Target, a DUF695 domain-containing protein: MKYKFEKYNYFDERDHINKSTAIILIENEENYGEHFSTEIKNLKIDYLNEIVVFLEQVLSGELQYYDFGYEVYSIECKKEISLVIDTYNDCKCISEIKTKEIYEFMRDWRNYIIEDTHT

Starting minibinder: SRPARDQRRFDAALAAARGLVELLYEITRDPDLLARVERLAAALEKYAAEHGGEPTAESVKNVRRFGRRLDRILIEALRQ

A model of the two together, with the target as the first chain:
């Protein structure tokens, strides 16, 4: 999984404040799910913190299973492989991601958002 | 029998998910959060209509997935 995060700072003349927008860019995003980046971007920071902690426990073997998601996708994680389940498409599994890869992505996204709040 | 057990489990999971939907309609004030509830409820009912006649262990598991997505919305609603 190859990804990057971008931040666009702009001055909102209507509200007279600086605003910032984070963008998740995933190479070949359609291989994971058509709405994958949007589903992840909608997750709140408190939930991102929980996800990172539990995925670490799945990778270490302290936890055998963990699932997370926003609305359309259920991302269901075991130690080696995670499944992306599309609940709006008859609950079909639409992709598989190595659990270490989804963990690193979620950790890096959580960290990017945290760093954004300190600048 | 297995078919009768799967039917009972499906019906119970569906009733639990529908109960969450009803609770969320009562307590949700944020219109964006309410829209998510409405979309998930519609997807749940579509799934139940298509799979409720011959439930399987897999379809029971899928209804429980809807329940977990709704539980997540409940957590957000309680933080309002």

All structures and effects on binding described here were computed, not measured.

## Mutant 1: L40N/R68K

The L40N/R68K mutant was predicted to bind about as strongly as the starting design, which remained the template. In helix 2, L40 had rested against target E71 and Y88, which asparagine only grazed. In helix 3, K68 kept the arginine's salt bridge to target D67 but not that to target E76. Binder K61 paired with target E76 instead, possibly compensating, while binder R69 shifted from target D67 toward E71.

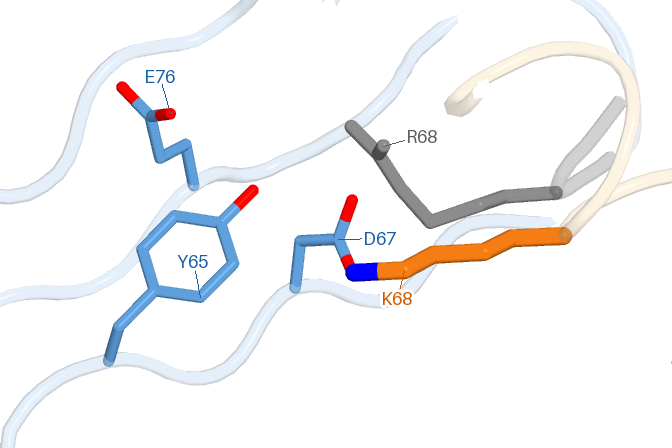
R68K beside target Y65, D67 and E76, with the old side chain in gray, the new one in orange and target residues in blue. Only one of the repeated predictions is pictured each time, with dashes for its possible hydrogen bonds; only those that persist from model to model count as bonds in the text.

## Mutant 2: R39E/R69L

Modelling placed R39E/R69L far below the template. R39 in helix 2 had formed a salt bridge with target E71, and R69 in helix 3 had engaged target D67 and the G69 backbone. The mutant could not be positioned reliably on the target. Removing two positive charges that faced acidic residues was a likely cause, although the mutations' effects could not be separated.

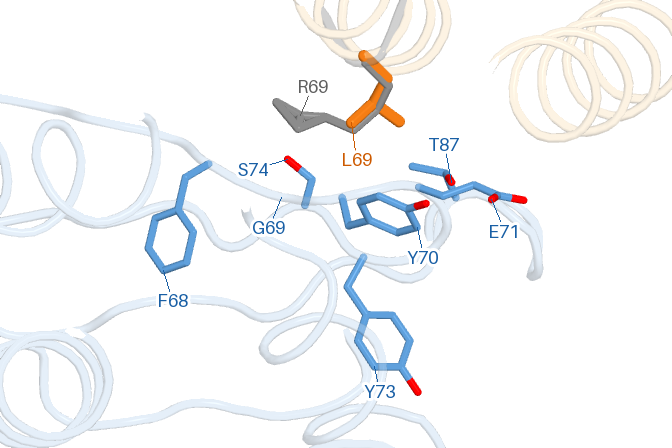
R69L overlaid on the template's pose, near target F68, G69, Y70 and E71.

## Mutant 3: Y47N

For Y47N, binding at the interface was predicted to be worse. The helix 2 tyrosine had lain against target D90 and C91, whereas asparagine scarcely reached D90. This suggested that the broad aromatic ring supplied useful packing.

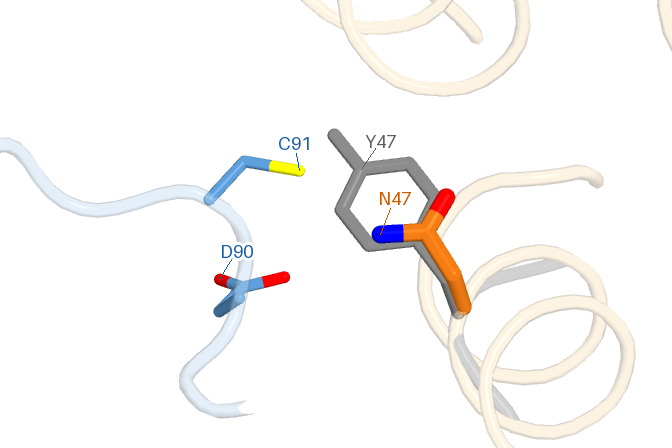
Y47N beside target D90 and C91.

## Mutant 4: R5E

The modelled interface after R5E was plausibly more stable, and this mutant became the template. Neither arginine nor glutamate at this helix 1 position made a persistent contact with the target, so the contacts did not explain the gain.

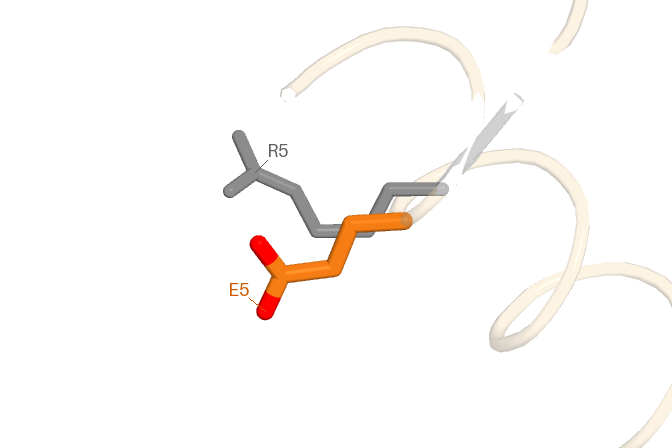
R5E, with no target residue near enough to be shown.

## Mutant 5: R72W/E76Y

For predicted binding, R72W/E76Y was strongly detrimental. In helix 3, W72 kept the arginine's contact with target Y47 and reached target Y70, but gave up the salt bridge to target E50. Binder position 76, previously at the margin of the interface, now leaned on target K44. Binder Y47 and R65 also lost some packing. The added aromatic contacts apparently did not make up for these losses.

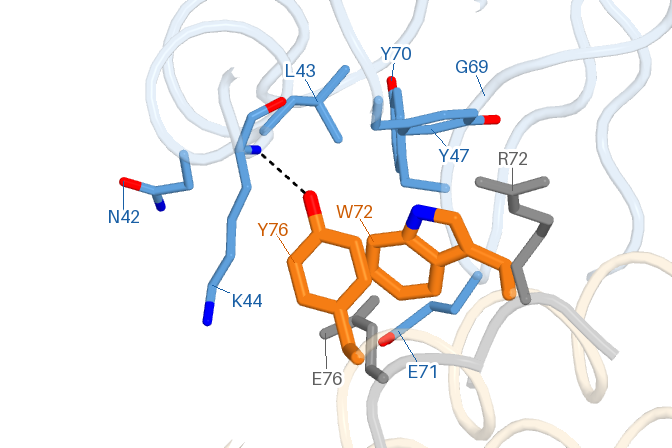
R72W/E76Y near target K44, Y47 and Y70.

## Mutant 6: A43F/R72W

Taken as a pair, A43F/R72W appeared in the model to disfavor binding strongly. F43 in helix 2 met target Y88, as alanine had. W72 hydrogen-bonded to target Y47 and lay against target E50 without pairing with its charge. Both W72 mutants thus lost the same salt bridge, a plausible shared cause, but neither isolated it.

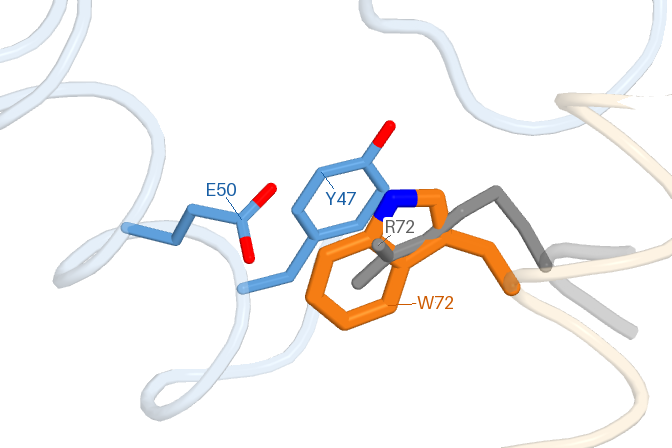
R72W beside target Y47 and E50.

## Mutant 7: E50K/R65I

The E50K/R65I mutant was predicted to bind more strongly than the template and replaced it. Binder E50 in helix 2 had held a negative charge close to target D90, and lysine turned that repulsion into a salt bridge. In helix 3, I65 merely touched target E76, giving up the arginine's salt bridge to it and its packing against target S74, I85 and T87. The charge reversal seemed the likelier source of the gain, although it was not tested alone.

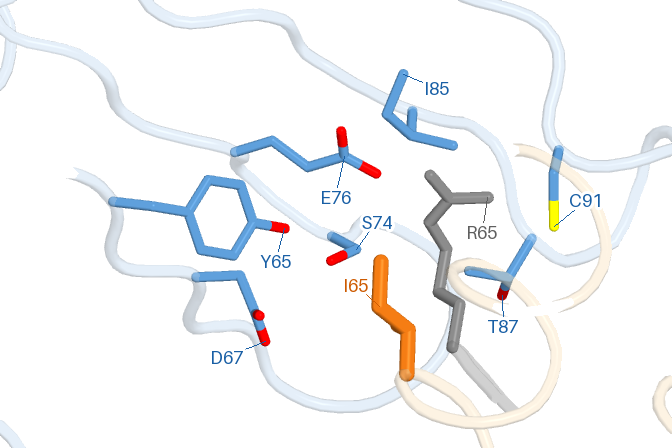
R65I near target S74, E76, I85 and T87.

## Mutant 8: K50R/R68K

The computed comparison put K50R/R68K about level with the template, which was retained. R50 preserved the salt bridge to target D90, and K68 that to target D67. At both positions, positive charge seemed to matter more than which side chain carried it.

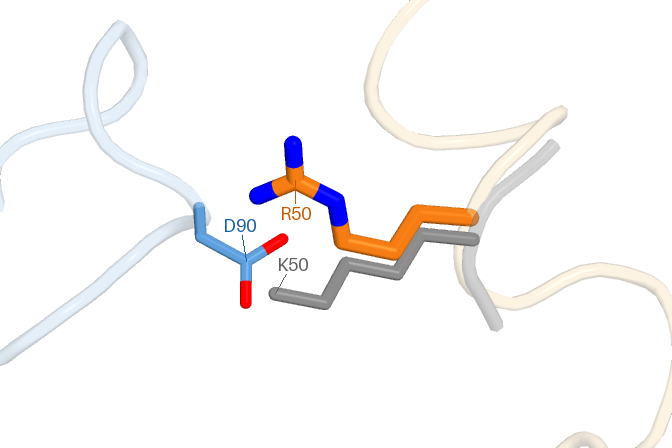
K50R beside target D90.

## Mutant 9: R39W/F66H

With R39W/F66H, the interface was predicted to bind far worse. W39 settled against target Y88 in place of the arginine's salt bridge to target E71. In helix 3, F66 had covered target T87 and C91, whereas histidine hydrogen-bonded to the T87 backbone. The lost charge pair, the lost nonpolar packing or both could have been responsible.

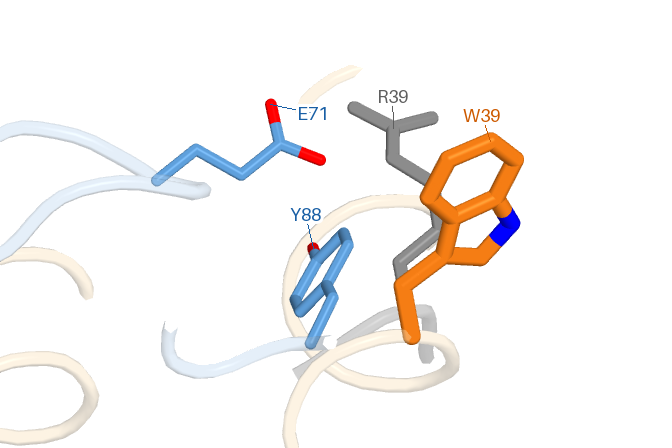
R39W beside target E71 and Y88.

## Mutant 10: K61N/R72K

After K61N/R72K, the modelled interface was plausibly less stable. K61 in helix 3 had formed a salt bridge with target E76, which the shorter, neutral asparagine hardly reached. K72 retained the arginine's contacts with target Y47 and E50. The contacts therefore pointed toward position 61, without excluding a cost at 72.

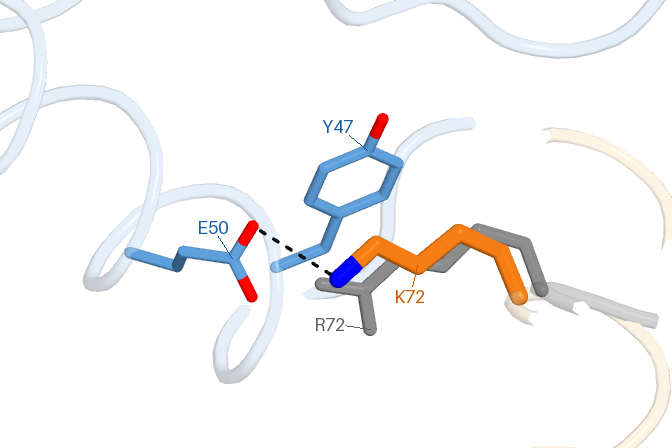
R72K beside target Y47 and E50.

## Mutant 11: I65L/R69Y

As far as computed binding went, I65L/R69Y was highly detrimental. Binder residue 65 moved its contact from target E76 to S74. Y69 spread across target G69, Y70 and E71 and hydrogen-bonded to target S74, but lacked the arginine's salt bridge to target D67 and hydrogen bond to the G69 backbone. Broad contact seemed a poor substitute for those specific interactions, although I65L may have contributed.

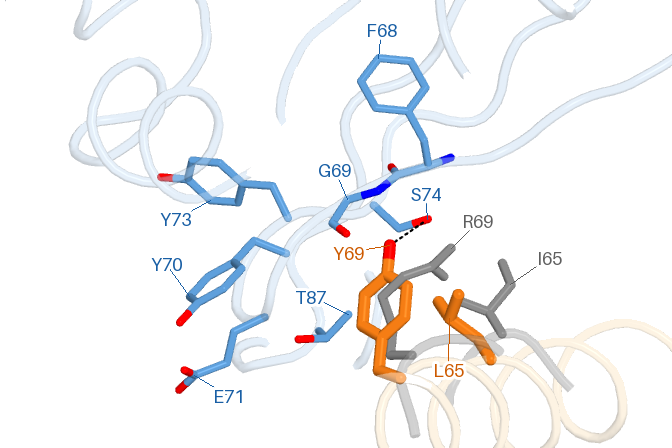
I65L/R69Y near target G69, Y70, E71 and S74.

## Mutant 12: Y47F/R69A

Together, Y47F/R69A appeared to disfavor predicted binding strongly. F47 maintained the tyrosine's packing against target D90 and C91. A69 lost the arginine's hold on target D67, F68 and G69 and only brushed target Y70. Truncating R69 was thus the more probable cause.

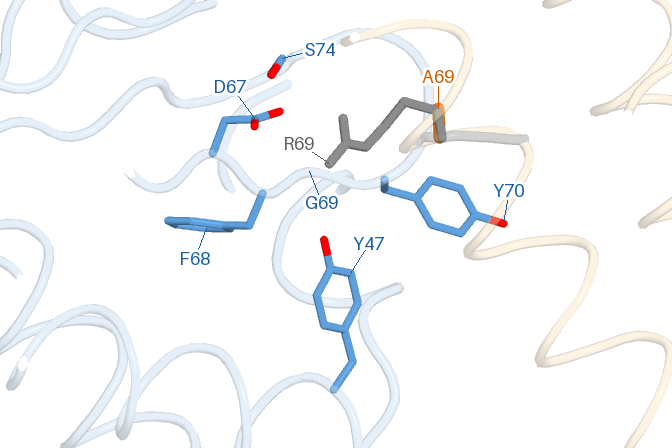
R69A near target D67, F68, G69 and Y70.

## Mutant 13: R39P/R68E

The R39P/R68E mutant was predicted to bind far less strongly than the template. P39 touched target Y88 but could not replace the salt bridge to target E71, and proline may also have strained helix 2. E68 set a negative charge beside target D67, where arginine had formed a salt bridge. Either mutation could have accounted for the decline.

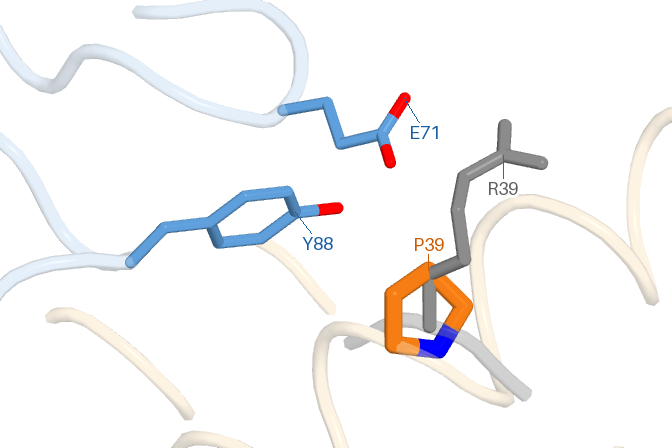
R39P beside target E71 and Y88.

## Mutant 14: R36Y

Modelling ranked R36Y far below the template. R36 in helix 2 had packed against and hydrogen-bonded to target Y70 while forming a salt bridge with target E71. Tyrosine still contacted both and hydrogen-bonded to the Y70 backbone, but carried no charge. This single mutation suggested that the site needed a cation as well as packing.

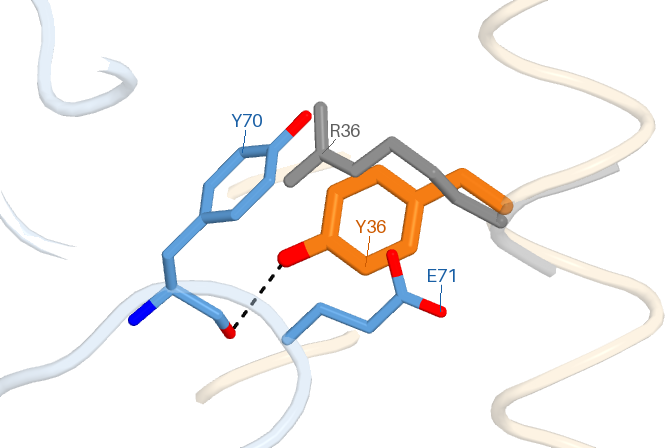
R36Y beside target Y70 and E71.

## Mutant 15: R69P

For R69P, predicted binding was far worse. No dependable arrangement of the complex emerged. Proline could not supply the arginine's salt bridge to target D67 or its hydrogen bond to the target G69 backbone, and may have distorted helix 3. Since leucine, tyrosine and alanine here had also accompanied large declines, loss of the arginine was the simplest common explanation.

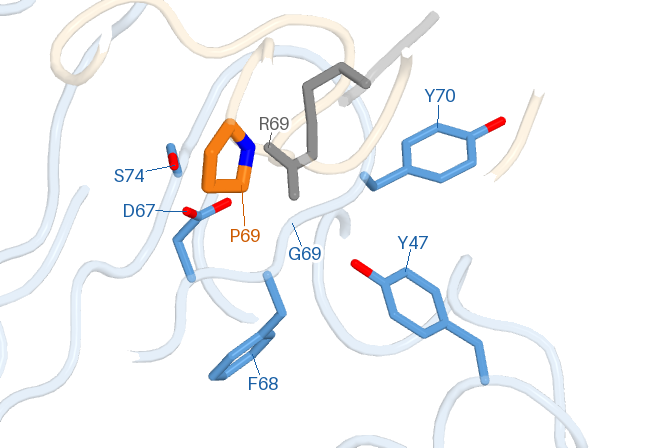
R69P overlaid on the template's pose, near target D67, F68 and G69.

## Mutant 16: Y47K

The computed interface after Y47K was plausibly much less stable. K47 gained a salt bridge to target D90 but lost the ring's packing against D90 and C91. Binder K50, I65 and F66 also lost packing against target D90, E76 and C91, respectively, with the latter two finding other contacts. As with Y47N, removing the ring seemed costly, and another cation probably added little where K50 already met the charge.

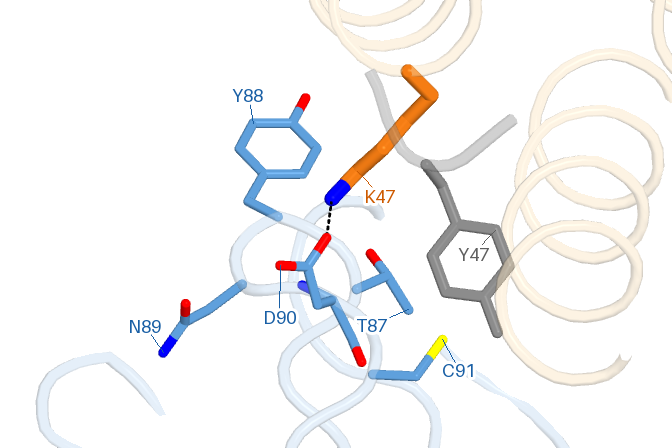
Y47K near target T87, Y88, D90 and C91.

## Mutant 17: I73V/R79Q

For predicted binding, I73V/R79Q was beneficial, and both helix 3 mutations were carried forward. Position 73 had no lasting target contact before or after, and Q79 gave up the arginine's salt bridge to target D46. Elsewhere, binder R36 gained a hydrogen bond to the target Y70 backbone, and binder E76 came against target K44. A small repositioning may have helped, but contacts at the mutated sites did not explain the gain.

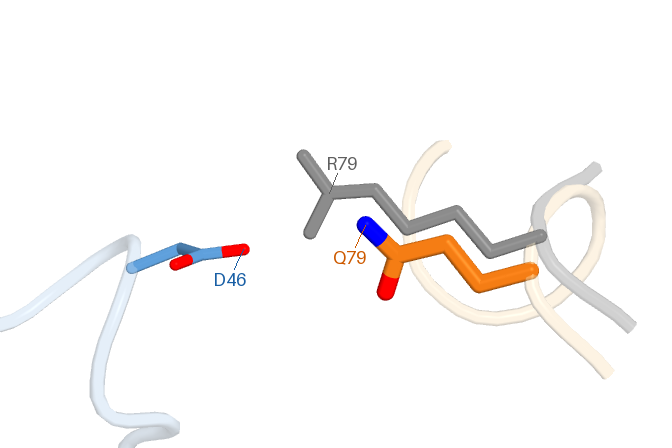
R79Q beside target D46.

## Final design

The best design carried R5E/E50K/R65I/I73V/R79Q. It was predicted to bind far better than the starting design, and its interface was modelled with confidence.

Final sequence: SRPAEDQRRFDAALAAARGLVELLYEITRDPDLLARVERLAAALEKYAAKHGGEPTAESVKNVRIFGRRLDRVLIEALQQ

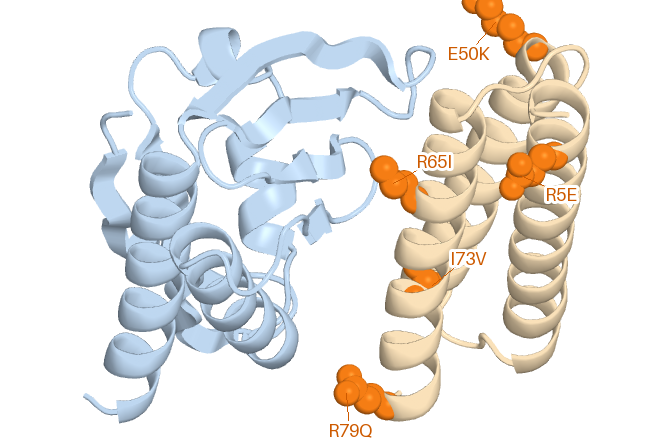
The final complex, with the target in pale blue, the binder in pale orange and side chains that differ from the start as orange spheres.

## What the predictions favored

The predictions favored positive side chains on helices 2 and 3, each placed against an acidic target residue. Binder R36 and R39 faced target E71, K50 faced target D90, K61 faced target E76, R68 and R69 faced target D67, and R72 faced target E50. Single mutations supported arginine at 36 and 69, while evidence for the others came from double mutants. Lysine and arginine appeared interchangeable at 50 and 68. Placement seemed more important than total charge, since the improved mutants shed arginines at 5, 65 and 79.

Alongside these charges, the models favored an aromatic ring at binder position 47, against target D90 and C91, and less certainly phenylalanine at 66, against target T87 and C91. They argued against acidic side chains next to target D67, E71 or D90, against proline within the contacting helices, and against trading the arginines at 36, 39, 69 or 72 for aromatic residues, even when the rings made new contacts.